# Side-chain replacements in a nanobody designed against a DUF1844 domain-containing protein

Target, a DUF1844 domain-containing protein from Acidobacteriota: MNPAVPEASLTALMHLLAEQALMALGVPHPMMKDAPPANPAVARFYVDLLEVLKAKTEGARGAEESRQLEDLLYGLRMRVMDLKPAAGVPVDPKP

Starting nanobody, numbered sequentially along the chain: EVQLVESGGGVVQPGGSLRLSCVASRIISTLISTAWYRQTPGNQRDWLATITSFGITSYADSVKGRFTVSRDNAKNTVYLQMNSLRPEDTALYYCRDYLTDYWGQGTLVTVSS

A model of the two together, with the target as the first chain:
Amino acid sequence: MNPAVPEASLTALMHLLAEQALMALGVPHPMMKDAPPANPAVARFYVDLLEVLKAKTEGARGAEESRQLEDLLYGLRMRVMDLKPAAGVPVDPKP
Amino acid sequence: EVQLVESGGGVVQPGGSLRLSCVASRIISTLISTAWYRQTPGNQRDWLATITSFGITSYADSVKGRFTVSRDNAKNTVYLQMNSLRPEDTALYYCRDYLTDYWGQGTLVTVSS
């Protein structure tokens, strides 16, 4: 059952962009029948959008919004690095 | 290393119900996309259900209609309500955070007559 439509907020926007990045990383999504092949360039695009959002909202975010944004960026950057061991870079040990 | 903590497992008779919980053990502000899996000895982990931060869900055919995944935004917790349990549901149940790609340690569910 679909829950009530969430309130529009900076948090909702951040979550939407993060979900798009995860889908681009090949993560299954309930609205998709099959996980698509990972596309690092598209995933990076969504991470870059979150970076733009961070820059453009500097000074205008609450403490919790800022912490969430940093956590999302940290997680997504790590996922993008794991997806692309290009140029011989091995998968890093878990932090 | 971020860990997820599953809880709520136990022993239950066929036809019974259990509710599992999944909470990040480290400070993660948001579970963006969370899935439940289960595993029996000697087998790979089987996907059961996924829920997004917006509450959009999907289910494996084997549990559709019996299991319900849900979340509590205020508690940053994801739940798995398991109804009409069968002996074949006996397994170690894991949650998986897709943002970090970490797994919990699992919670054991035993369904026995």

All structures and effects on binding were computed, and none was tested experimentally.

## I28M + Y98R

Binder I28 in CDR1 grazed target D71, while Y98 in CDR3 lay against target V27 and made a backbone hydrogen bond to R79. Should I28M + Y98R be adopted, the prediction ran, the target would be held more weakly. The candidate had no reliable pose, so contacts could not explain the loss. The starting design remained the incumbent.

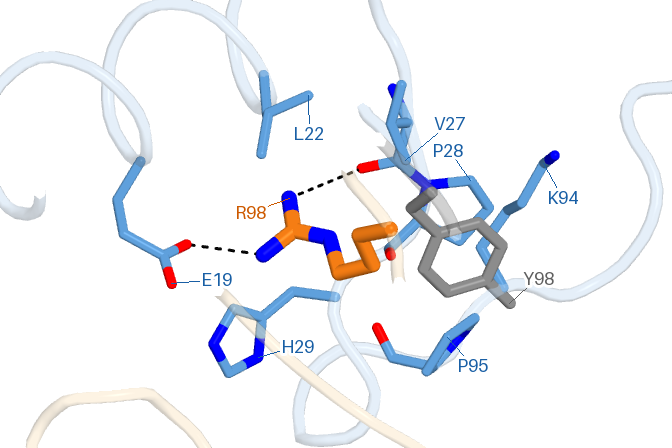
Y98R near target E19, L22, V27, P28 and H29, with the old side chain gray, the new one orange and target residues blue. Here and below, any dashes link polar atoms that lie close in one sampled model; the discussion ignores those that don't recur across predictions.

## T30V

Binder T30 in CDR1 touched target H15 and hydrogen-bonded to Q68. When it came to T30V, predicted binding got better, and the replacement was kept. Valine gave up the hydrogen bond but nestled against target H15, Q68 and L72. Exchanging a hydroxyl for a methyl probably suited this partly nonpolar patch between helices.

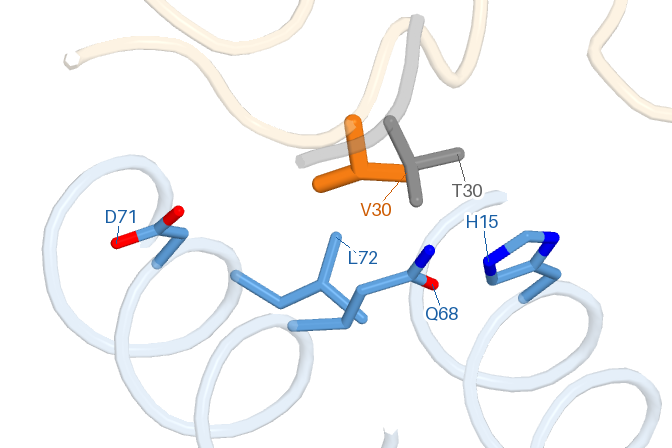
T30V among target H15, Q68, D71 and L72.

## V30T + I56G

Binder V30 contacted target H15, Q68 and L72, and I56 in CDR2 covered target loop residues P30 and M31. With V30T + I56G, modeled target engagement was reduced relative to the incumbent. The restored threonine made no consistent contact and glycine only brushed target P30, although binder S53 gained a backbone hydrogen bond to target E19. Lost nonpolar packing at either position could have been responsible.

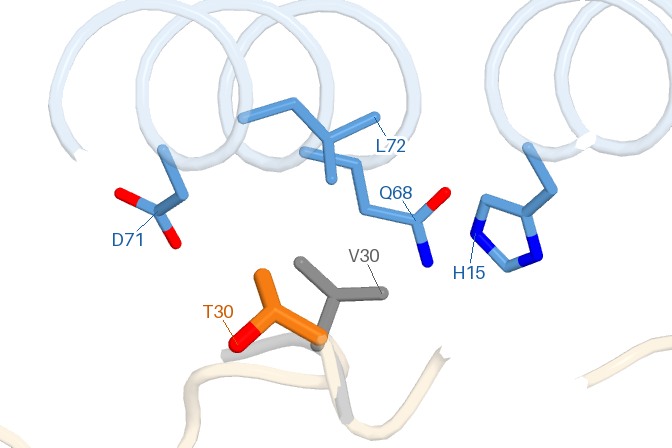
V30T beside target H15, Q68, D71 and L72.

## S58L

Binder S58 in CDR2 rested on target P30. Were S58L adopted, the target was expected to be held less tightly, so serine stayed. Leucine still touched P30, and binder Y98 gained contact with target P28. These contacts did not explain the decline.

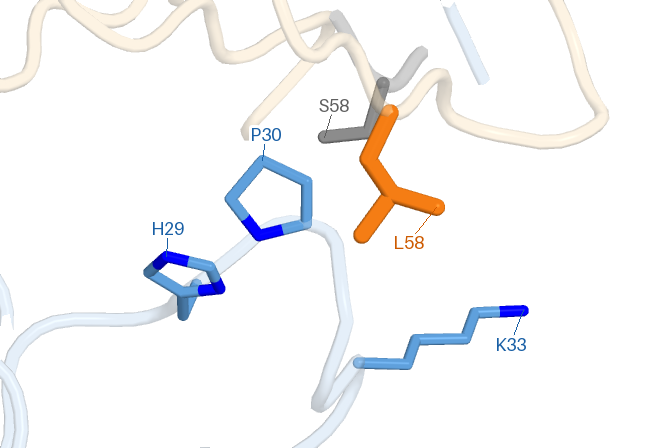
S58L with target H29, P30 and K33.

## I32L + L99V

Binder I32 in CDR1 sat among target H15, A18, E19, L22 and L72, and L99 in CDR3 met target L72, G75 and L76. For I32L + L99V, predicted binding got far worse, and no dependable pose emerged. Both replacements preserved hydrophobicity, suggesting that side-chain shape or reach mattered at one or both of these helix-facing positions.

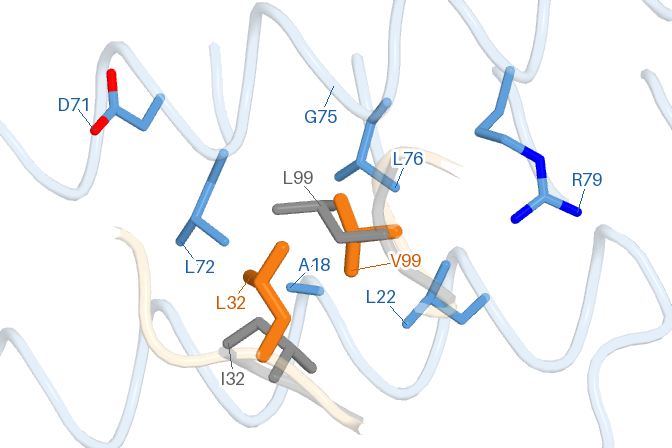
I32L + L99V laid onto the earlier design's pose, near target A18, L22, L72, G75 and L76.

## I27T + L99D

Binder I27 in CDR1 scarcely reached target D71, whereas L99 lay against target L72, G75 and L76. The computed effect of I27T + L99D was a large reduction in engagement, with no trustworthy pose. Placing a carboxylate against a nonpolar helix surface was the likelier cause, although I27T could not be cleared.

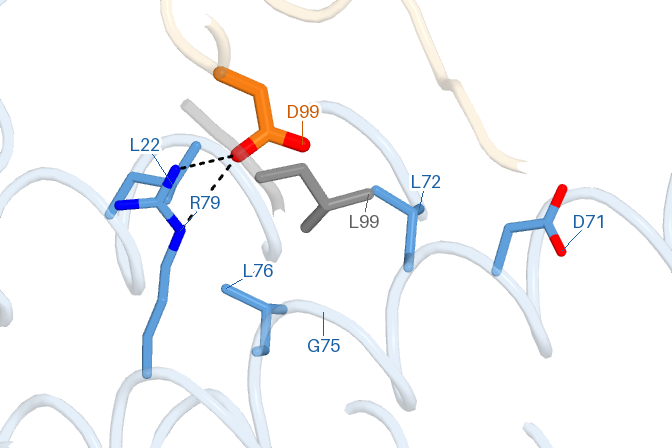
L99D facing target L22, L72, G75, L76 and R79.

## S29Y

Binder S29 in CDR1 touched target R67 and hydrogen-bonded to D71 through both backbone and side chain. If S29Y were adopted, the target was predicted to be held more weakly. Tyrosine only skimmed D71, while binder Y98 picked up target P28. The bulky ring probably could not reproduce serine's close polar fit, and serine was retained.

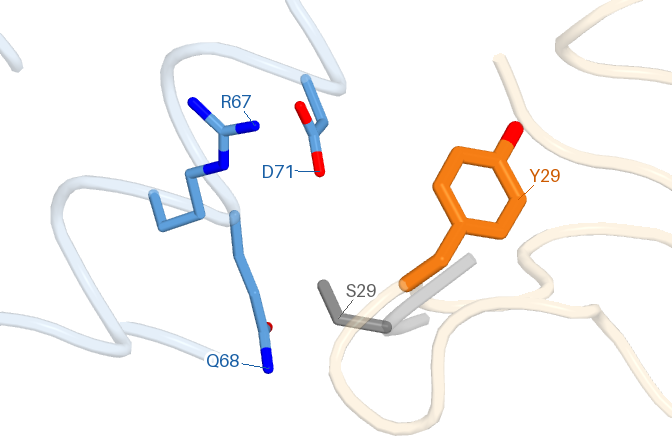
S29Y beside target R67, Q68 and D71.

## I32L + L99D

Binder I32 contacted target H15, A18, E19 and L22 and shared L72 with binder L99, which also reached target G75 and L76. As for I32L + L99D, modeled binding became far worse, and the nanobody could not be placed reliably. Each replacement had already appeared in an unfavorable pair, but neither was examined alone. Burial of the aspartate's charge remained a plausible cause.

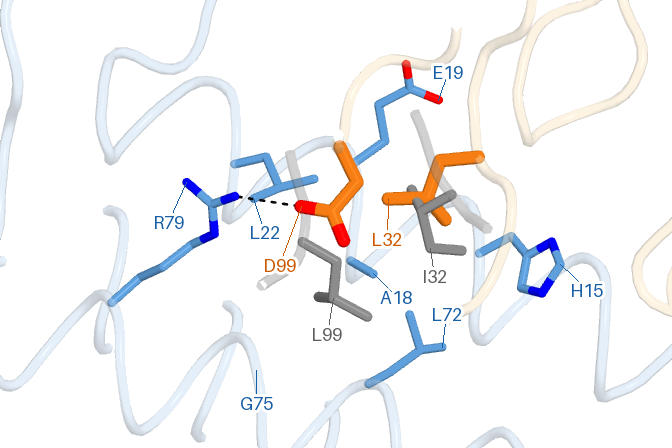
I32L + L99D among target H15, E19, L22, L72 and G75.

## T50I + S58I

Binder T50 and S58, both in CDR2, leaned on target P30. Under T50I + S58I, predicted engagement fell far below that of the incumbent, which still carried only T30V. No convincing pose was obtained. The larger, branched side chains may have crowded the target loop, though their separate effects were unknown.

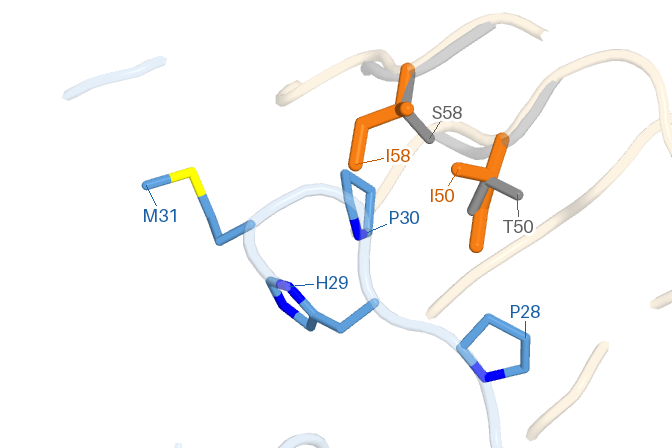
T50I + S58I laid onto the earlier design's pose, beside target P28, H29, P30 and M31.

## T50P + D101Y

Binder T50 touched target P30, and D101 in CDR3 touched target R79. Should T50P + D101Y be adopted, the modeling indicated, the target would be held more tightly, and this candidate became the incumbent. Proline met target P30 and M31, while tyrosine spanned V27, P28 and R79.

The pose also shifted. Binder I28 gained target Y74, binder V30 exchanged target H15 for D71, and binder S33 formed a hydrogen bond to target E19, while binder I32 lost target A18 and L22. A better fit around the target loop may have underlain the gain, but neither replacement could be credited alone.

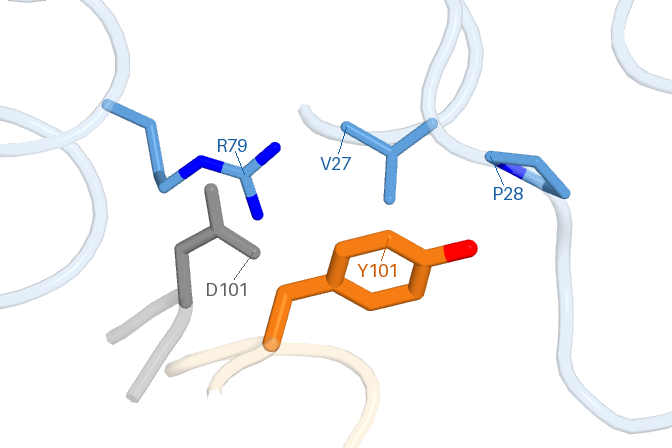
D101Y with target V27, P28 and R79.

## I32Y + Y98F

Binder I32 now touched only target H15. Binder Y98 was surrounded by target E19, L22 and V27 through P30, and hydrogen-bonded to the backbone of M23 and V27. When it came to I32Y + Y98F, predicted binding got much worse, leaving no reliable pose. Phenylalanine lacks the hydroxyl needed for those bonds, and tyrosine at position 32 may have been too bulky; either could have accounted for the loss.

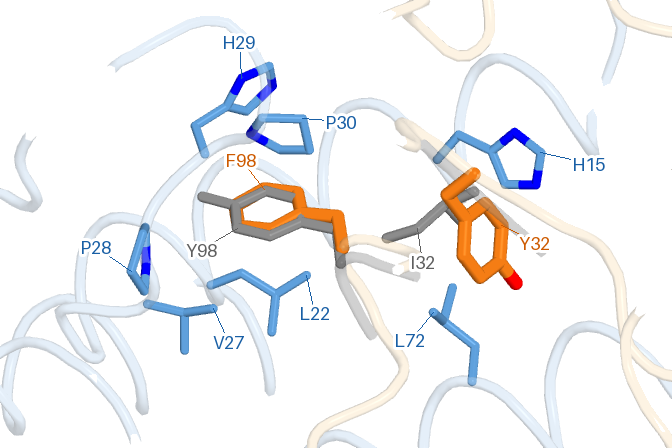
I32Y + Y98F near target H15, L22, V27, P28, H29 and P30.

## V30P + P50I

Binder V30 lay against target Q68, D71 and L72, and binder P50 against target P30 and M31. The modeled effect of V30P + P50I was sharply reduced engagement, with the pose left uncertain. Proline at position 30 may have distorted CDR1 by restricting its backbone, or isoleucine at 50 may have fitted the target loop poorly.

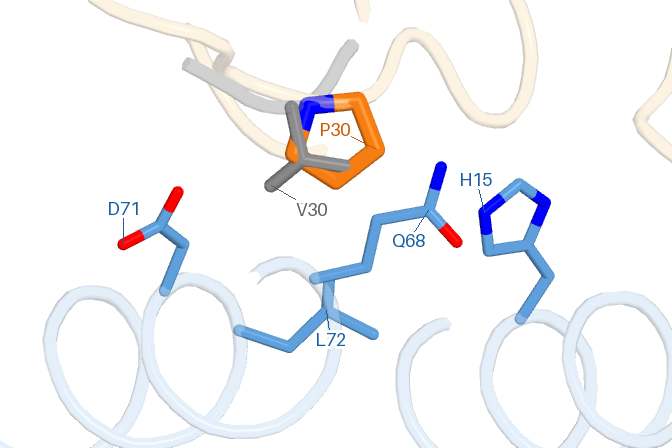
V30P among target H15, Q68, D71 and L72.

## P50N + T100A

Binder P50 contacted target P30 and M31, while T100 in CDR3 made only glancing contact with target R79. Were P50N + T100A adopted, the target was expected to be held far more weakly. No credible pose resulted. A polar amide may have suited the proline and methionine surface poorly, though T100 could also have helped shape CDR3.

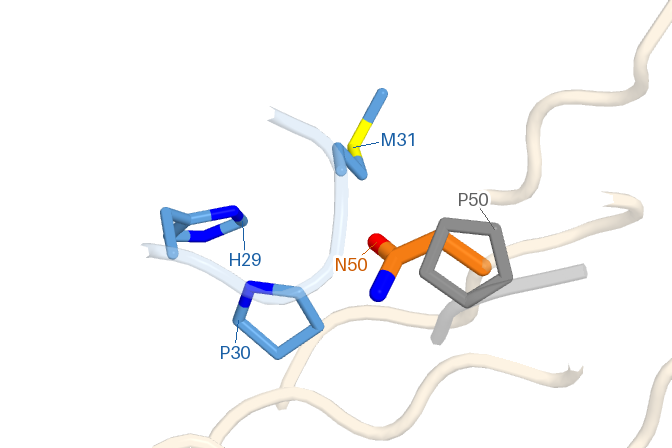
P50N beside target H29, P30 and M31.

## Y98R + Y101D

Binder Y98 sat between target E19, L22 and the V27 to P30 loop, bonding to the target backbone, and binder Y101 touched target V27, P28 and R79. With Y98R + Y101D, computed binding got far worse, and the incumbent stood. No pose could be assigned with confidence. Because aspartate at 101 had been tolerated in the earlier pose, losing Y98 was the more probable cause.

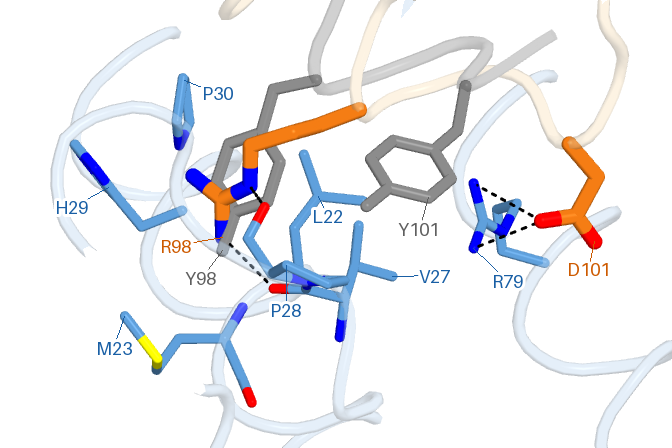
Y98R + Y101D near target L22, M23, V27, P28 and R79.

## S33T + Y101G

Binder S33 in CDR1 hydrogen-bonded to target E19 and H29 and touched P30, while binder Y101 covered target V27, P28 and R79. For S33T + Y101G, predicted engagement improved relative to the incumbent, and both replacements were carried forward.

Threonine bonded to target E19 through backbone and side chain and rested against H29 and P30, whereas glycine hardly reached R79. Binder I32 gained target E19, and binder framework residues Y37 and W47 gained target P93. Threonine may have steadied the E19 interaction, or glycine may have let CDR3 relax. The ring at 101 was evidently dispensable in this setting.

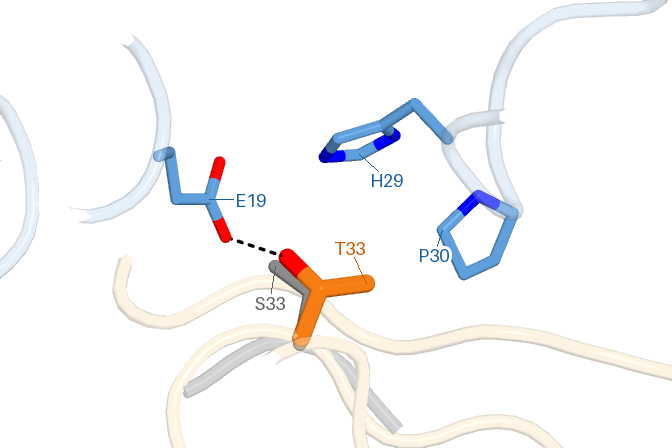
S33T with target E19, H29 and P30.

## S29Y with T33 and G101 in place

Binder S29 now hydrogen-bonded to target R67 and D71, with an additional backbone bond to D71. If S29Y were adopted here, the target was predicted to be held far more weakly, so serine stayed. Tyrosine preserved only the backbone bond. As before, loss of serine's short-range hydrogen bonding was the likely reason.

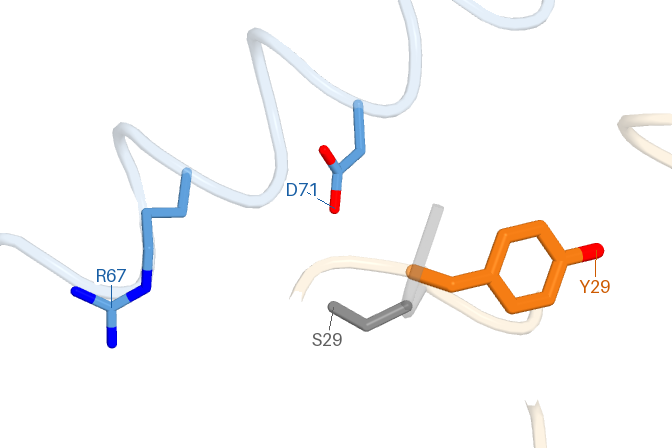
S29Y beside target R67 and D71.

## T30V + S33T + T50P + D101G

The best design carried these four replacements and was predicted to bind far better than the starting nanobody, with a confidently modeled interface.

Its sequence: EVQLVESGGGVVQPGGSLRLSCVASRIISVLITTAWYRQTPGNQRDWLAPITSFGITSYADSVKGRFTVSRDNAKNTVYLQMNSLRPEDTALYYCRDYLTGYWGQGTLVTVSS

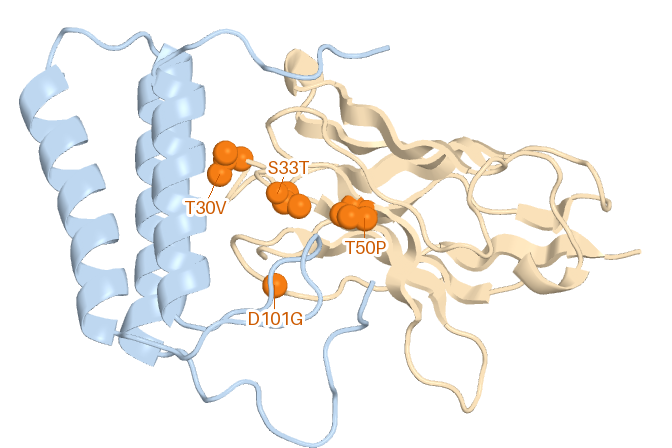
The whole final complex, with the target pale blue, the binder pale orange and side chains that differ from the start as orange spheres.

## What the predictions favored

Along the target helices, the predictions favored a small hydrogen-bonding serine at binder position 29, facing target R67 and D71, and a compact nonpolar valine at 30, against target H15, Q68 and L72. Single replacements supported both preferences.

Paired replacements gave less direct support for isoleucine at binder position 32 beside target H15, threonine at 33 bonding to target E19, and leucine at 99 on target L72, G75 and L76. At the target's V27 to M31 loop, the favored binder residues were proline at 50 and tyrosine at 98, whose ring supplied packing while its hydroxyl could bond to the target backbone. Position 101 needed no large side chain. Binder Y37, W47, R96 and W103 also met the target's D92 to P95 tail, but were never varied.

The predictions disfavored tyrosine at binder position 29 and leucine at 58. With the caution owed to paired changes, they also argued against charge at 98 or 99, removal of the Y98 hydroxyl, proline at 30, isoleucine or asparagine at 50, and even conservative reshaping of I32 and L99.